A tyrosine on a β-strand of the target, a DUF5615 domain-containing protein, lay where a strand and a helix of a 63-residue minibinder both met its surface. The binder's strand paired with that target strand, while its second helix reached across to neighbouring leucines and aspartates.

Target sequence: MKALCDVHIAFKVVYFLQKNGIETKHVNELPNGCFTADPEICDFADQGDYVMITKDADFLDSFLLQKSPRKLLKINLGNITTSRLIAILEENIDYLKSFFETNEGCIEIYSDRIFAYKPN

Starting binder sequence: QIKEIIEEFFKKLRSLKKDKLRVVDVINSPESIEEIQKALYLRLVRAIYKRFLERLREALRAA

Computed backbone of the complex, before any changes:
């Protein structure tokens, strides 16, 4: 599993994922940084087989309508702390790895539940 | 141009299958897979409608 974190995901999350053996990049590391257009981010993720990690519904809409990015982790946690996000990821890290190693699809994380779905 | 946008919208809705996306797993939710599947279908319809409105708005500005 490889991961690409969008601009709104703290670098602390990137370091956590790397510590767990997940090759992880942040959108700020791309040539145009935080000004990288959404289609360009999706193309980079798909070309490199990255799981796009985002809070932004526009990436979810793109997945739903265009099946790009092919692998999406959508964070629906509102205004929680970065430490709380990391704790939730840590609890589920083996499931996330297993799903994205064998599937193209989307996982949505809520405070009290997780959904996983894929194209038929 | 506007006519084409409207035609594409209705074509997309008519061809949309309720099982285009399949729920694989639900963790810690009291909702059934069927309930989540219905919610996912509605989200897809809303995304199609949102894209249609965006395209229509852009076409009207160009006119």
């Amino acid at each position: 599993m490889k991961a690409l974190c969008d601009v709104h995901i703290a670098f602390k999350v990137v370091y956590f994922l790397q510590k767990n053996g997940i090759e992880t990049k942040h959108v700020n590391e791309l040539p145009n940084g935080c000004f990288t257009a959404d289609p360009e981010i999706c193309d980079f993720a798909d070309q490199g087989d990255y799981v796009m990690i985002t809070k932004d519904a526009d990436f979810l809409d793109s997945f739903l309508l265009q099946k790009s990015p092919r692998k999406l982790l959508k964070i629906n946690l509102g205004n929680i702390t970065t430490s709380r996000l990391i704790a939730i990821l840590e609890e589920n890290i083996d499931y996330l790895k297993s799903f994205f190693e064998t599937n193209e699809g989307c996982i949505e994380i809520y405070s009290d539940r997780i959904f996983a779905y894929k194209p038929n | 141009q506007i006519k084409e946008i409207i035609e594409e919208f209705f074509k997309k809705l008519r061809s949309l299958k309720k099982d285009k996306l399949r729920v694989v797993d639900v963790i810690n939710s009291p909702e059934s897979i069927e309930e989540i599947q219905k919610a996912l279908y509605l989200r897809l319809v809303r995304a199609i409608y949102k894209r249609f409105l965006e395209r229509l708005r852009e076409a009207l500005r160009a006119a």

All structures and changes in binding described here were computed, and none was checked by experiment. Each mutant was made from the parent sequence, meaning the best design up to that point.

## Mutant 1: R22→A

Under R22→A, predicted binding to the target was worse. This binder strand position kept its backbone hydrogen bond to target K118, but lost its hydrogen bond and packing with target N120, and binder L21 came off target Y117. Those losses may have outweighed the relief of removing a positive charge beside K118. The mutation was dropped.

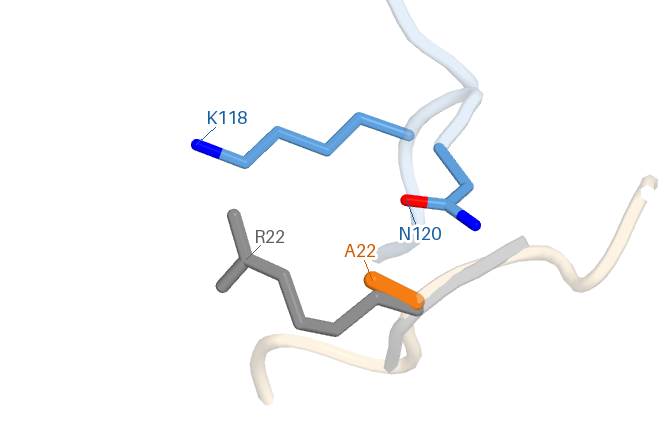
R22→A beside target K118 and N120, with the old side chain gray, the new one orange and target residues blue. Dashes in these pictures mark polar contacts in a single prediction; a bond that most other predictions lack is treated as absent in the text.

## Mutant 2: I27→Q and I48→Y

In the I27→Q, I48→Y variant, modelled recognition of the target was essentially unchanged. On the binder strand, glutamine held onto target I114 but left Y95; on the helix, tyrosine lay against target L65 as isoleucine had. Gains elsewhere, including a salt bridge from binder D19 to target K67, may have offset the losses. Neither mutation was kept.

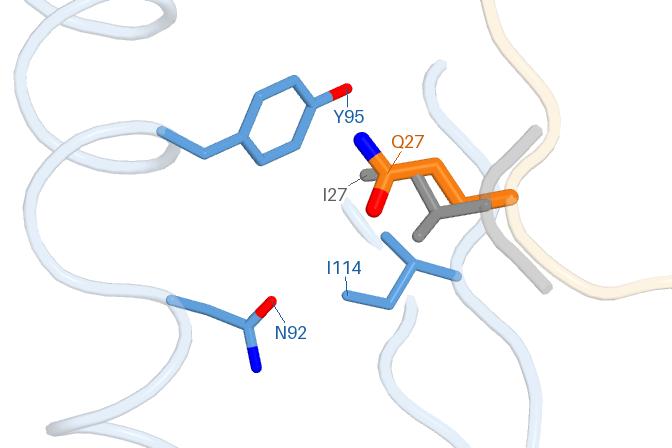
I27→Q with target N92, Y95 and I114.

## Mutant 3: V24→D

The predicted outcome of V24→D for engagement of the target was a large loss. Valine had paired its backbone with target A116 and rested against K118, whereas the mutant could not be placed reliably at all. Aspartate is a poor strand former, so it plausibly disrupted the pairing. Valine stayed.

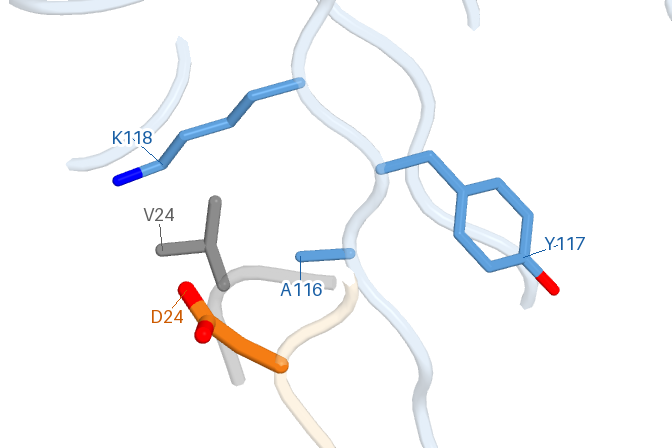
V24→D with target A116, Y117 and K118.

## Mutant 4: L21→F and I27→R

Together, L21→F and I27→R seemed to help binding in the model. Near the start of the binder strand, leucine had touched target Y117 and P119; the larger phenylalanine also reached F63, L64 and K118, suggesting a better fit to this largely hydrophobic patch. Binder K20 gained a hydrogen bond to the target L64 backbone, and R27 preserved contact with target Y95 and pairing with I114. Both mutations were carried forward, their contributions unseparated.

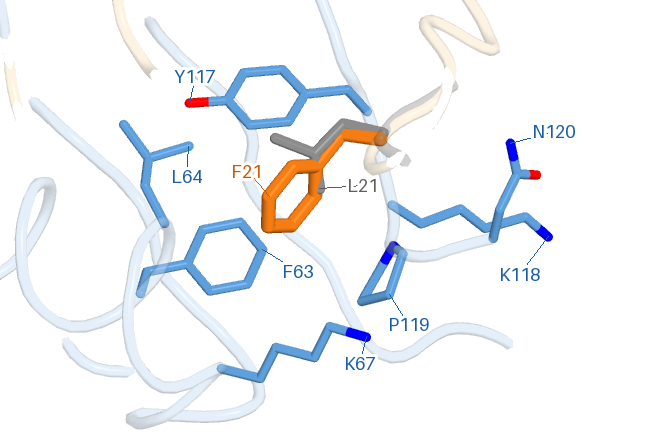
L21→F among target F63, L64, Y117, K118 and P119.

## Mutant 5: R43→A

The R43→A change helped predicted binding. From the binder helix, arginine had lain against target L60 and L64, formed a salt bridge with E108 and hydrogen-bonded to Y110. Alanine only grazed L64, but binder I48 now met target L65 and binder R27 hydrogen-bonded to target N92. Perhaps removing a bulky, charged group let the helix settle better. Alanine entered the parent sequence.

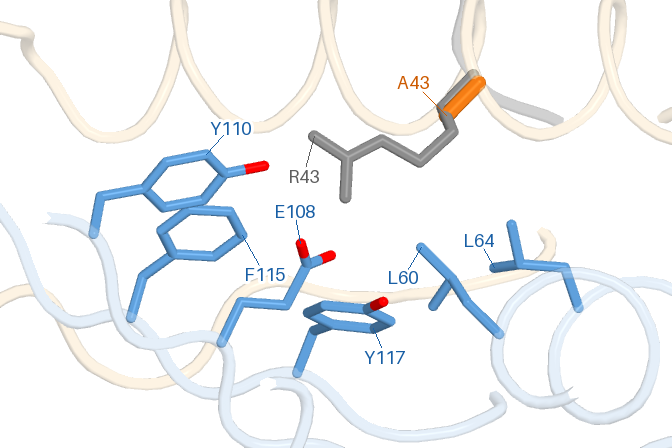
R43→A with target L60, L64, E108 and Y110.

## Mutant 6: R27→F and R51→L

After R27→F and R51→L, computed binding was on par with that of the parent sequence. On the strand, phenylalanine traded the hydrogen bond to target N92 for packing against I114, while still touching Y95. On the helix, leucine took over arginine's contact with target L65. The added hydrophobicity brought no evident benefit and was not kept.

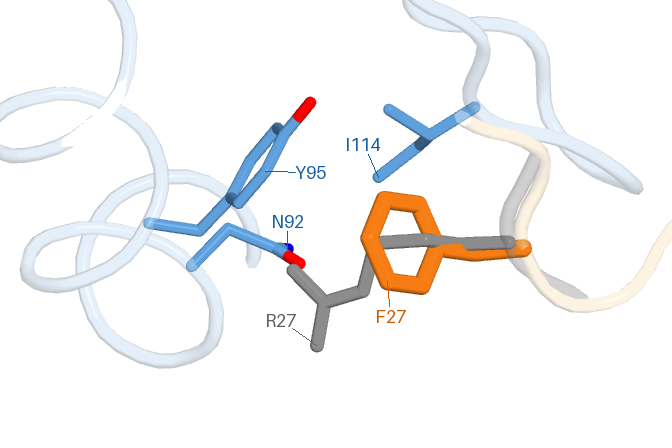
R27→F with target N92, Y95 and I114.

## Mutant 7: L44→T

Under L44→T, binding was predicted to be better. The binder helix's leucine had pressed against target L64, while the smaller threonine only brushed L64 and L65. The contacts alone did not explain the gain, though it echoed the trimming of neighbouring position 43. Threonine was retained.

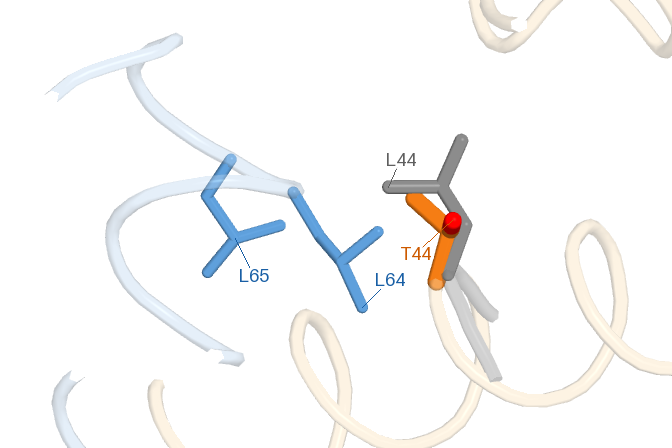
L44→T with target L64 and L65.

## Mutant 8: P30→F

In the P30→F variant, predicted recognition stayed about the same. The binder loop's proline had scarcely reached target D112, and phenylalanine found no lasting partner. The hydrogen bond from binder R27 to target N92 disappeared without apparent cost. The parent sequence stood.

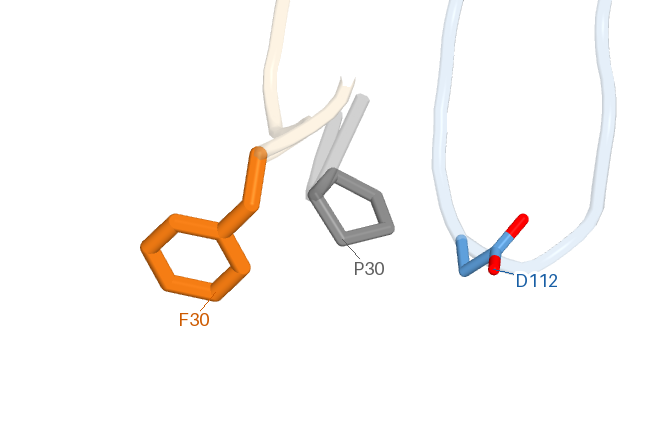
P30→F near target D112.

## Mutant 9: D19→P and R51→F

The computed outcome of D19→P with R51→F was a loss in binding. Both positions kept their contacts: a backbone hydrogen bond from the binder loop to target N120, and packing from the helix against target L65. However, binder K20 and R27 lost their hydrogen bonds to target L64 and N92, respectively. Replacing D19 may have reshaped the loop, but neither mutation was tested alone. Both were discarded.

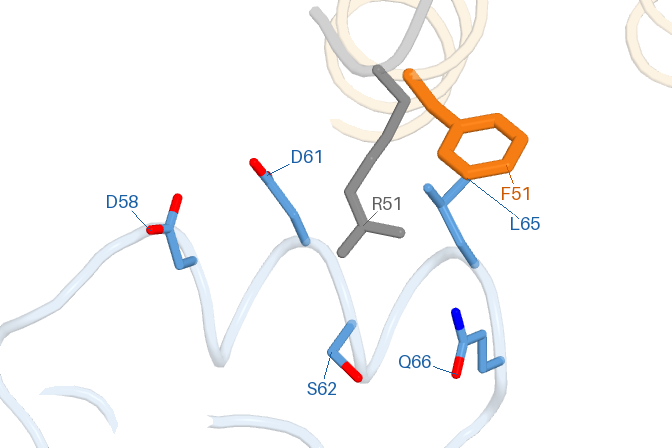
R51→F with target D58, D61, S62, L65 and Q66.

## Mutant 10: D19→M and R27→S

Combining D19→M and R27→S appeared to hurt modelled binding. Methionine kept the backbone bond to target N120, yet binder K20 again lost its bond to target L64. Serine added a hydrogen bond to the target I114 backbone but no longer reached Y95 or N92. Either mutation could have been responsible, and neither was kept.

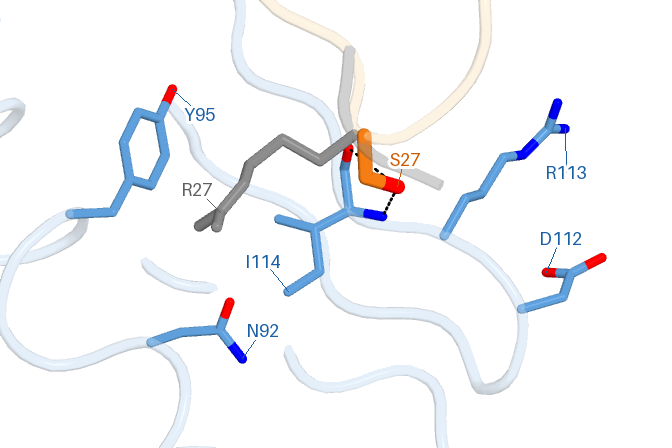
R27→S with target N92, Y95 and I114.

## Mutant 11: A39→E and L40→V

The A39→E and L40→V changes helped predicted binding. Alanine had made no stable contact from the binder helix, whereas glutamate formed a salt bridge with target R113. Valine preserved leucine's contact with target Y117, which binder V23 now touched too. Charge pairing, a closer fit around the tyrosine, or both could account for the gain. The pair joined the parent sequence.

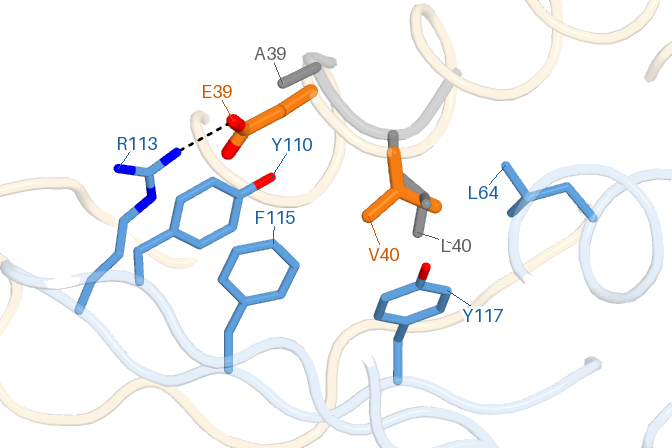
A39→E and L40→V with target R113, F115 and Y117.

## Mutant 12: E58→A

After E58→A, expected binding matched that of the parent sequence. Neither side chain at this binder helix position made steady contact with the target, which probably explained the indifference. Glutamate stayed.

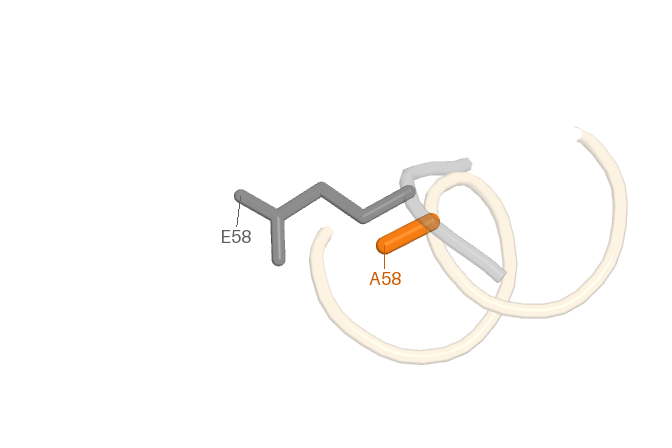
E58→A, with no target residue close enough to be drawn.

## Mutant 13: R22→A and S29→G

Under R22→A and S29→G, predicted binding was largely unaffected. Alanine again kept the pairing with target K118 and gave up the bond to N120. In the binder loop, glycine loosened the contact with target R113, against which binder E31 now packed. The contrast with the first mutant might reflect either the accompanying glycine or the altered parent sequence. Neither mutation was adopted.

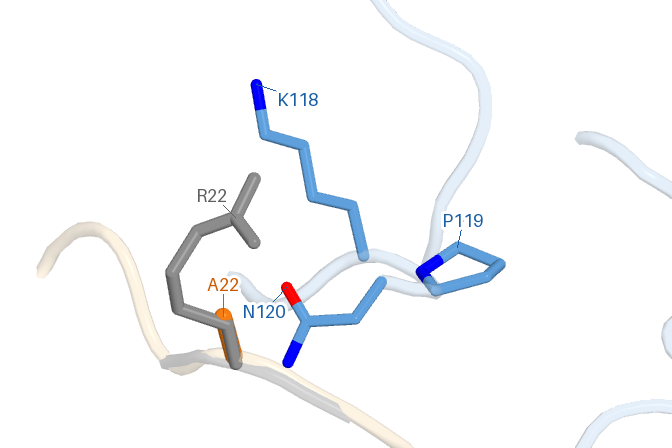
R22→A with target K118, P119 and N120.

## Mutant 14: F21→I and V40→I

In the F21→I, V40→I variant, modelled recognition was far poorer. Without its ring, binder position 21 lost target F63 and P119. Isoleucine at binder position 40 added contact with target F115, but binder V23 came away from target Y117. Together with the fourth mutant, this suggested that the ring mattered, although crowding at position 40 could not be excluded. Both were rejected.

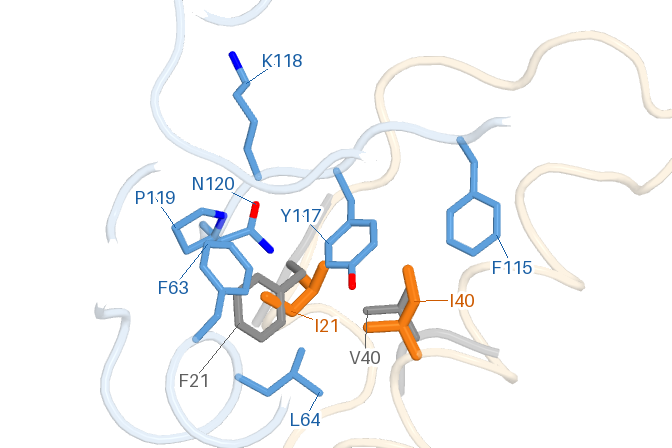
F21→I and V40→I with target F63, L64, F115, Y117 and P119.

## Mutant 15: I36→L and E54→R

The predicted outcome of I36→L with E54→R was no appreciable change. On the binder helix, leucine lay against target F115 as isoleucine had. Arginine replaced a like-charge approach to target D58 with a salt bridge, but binder K50 lost its own bridge to D58, so one apparently just substituted for the other. The parent sequence was unchanged.

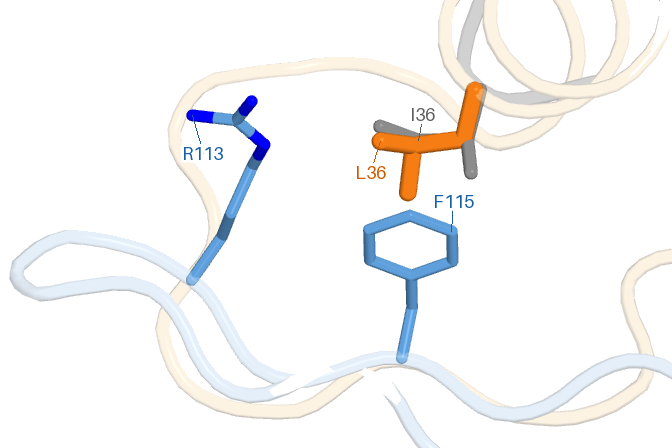
I36→L with target R113 and F115.

## Mutant 16: V24→E and E54→R

Pairing V24→E with E54→R seemed neutral for computed binding. Binder R54 again took K50's place at target D58, and binder R51 gained a hydrogen bond to target Q66. Glutamate kept valine's backbone bond to target A116 and its contact with K118, losing only the packing on A116. Negative charge alone was therefore an unlikely explanation for the aspartate result; glutamate is longer and better tolerated in strands. Neither mutation was kept.

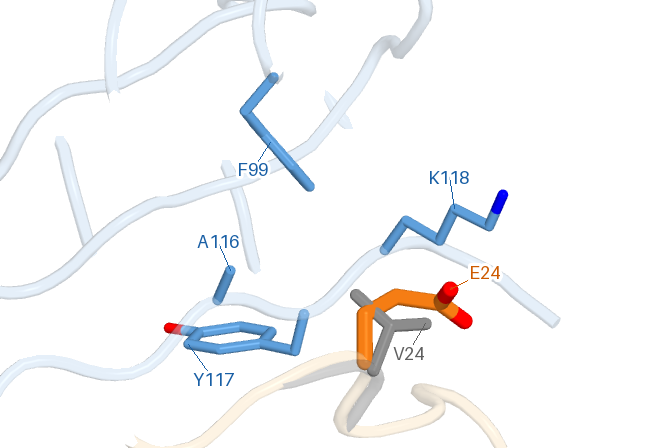
V24→E with target F99, A116, Y117 and K118.

## Mutant 17: R22→A and V24→E

After R22→A and V24→E, predicted binding was level with that of the parent sequence. The strand pairing survived, and glutamate touched target F99 and formed a salt bridge with K118, now free of the nearby binder arginine. These gains may have balanced the lost hydrogen bond to target N120. The pair was not carried forward.

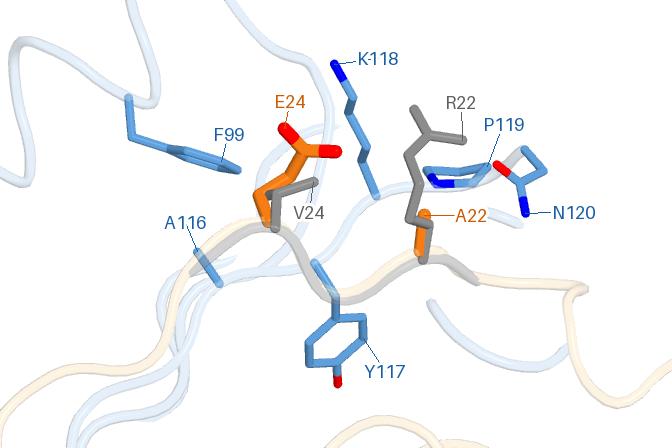
R22→A and V24→E with target F99, A116, K118 and N120.

## What the predictions favoured

The best design was the eleventh mutant, which carried L21→F, I27→R, A39→E, L40→V, R43→A and L44→T. It had a confidently modelled interface and was predicted to bind far better than the start.

Final binder sequence: QIKEIIEEFFKKLRSLKKDKFRVVDVRNSPESIEEIQKEVYLATVRAIYKRFLERLREALRAA

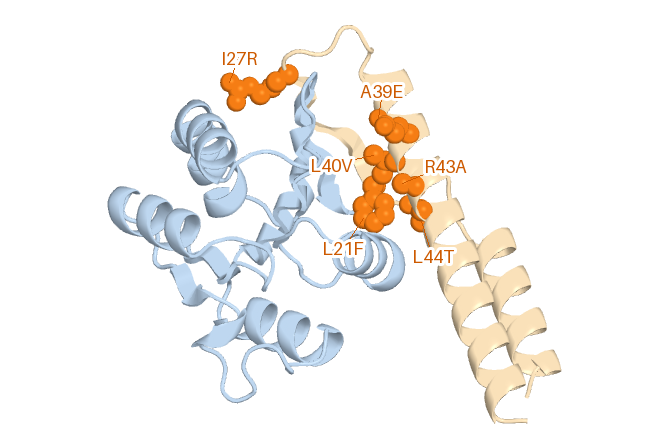
The whole final complex, with the target pale blue, the binder pale orange and side chains that differ from the start as orange spheres.

The predictions favoured a binder strand paired along target I114, A116 and K118, with an aromatic ring at binder position 21 reaching target F63, L64, Y117 and P119. Binder position 24 accepted valine or glutamate, and position 27 accepted arginine or phenylalanine against target Y95. On the binder helix, the favoured combination was an aliphatic residue at 36 against target F115, glutamate at 39 facing target R113, valine at 40 against target Y117, and small side chains at 43 and 44 beside target L64. Farther along, binder A47, I48 and R51 covered target L65, and binder K50 paired with target D58 and D61.

The predictions argued most strongly against aspartate at binder position 24 and against isoleucines at 21 and 40 together. Replacing binder D19 was suspect, though never tested alone, and removing R22 was costly in one setting. Extra contacts did not reliably improve predicted binding, particularly when a new salt bridge merely displaced an old one.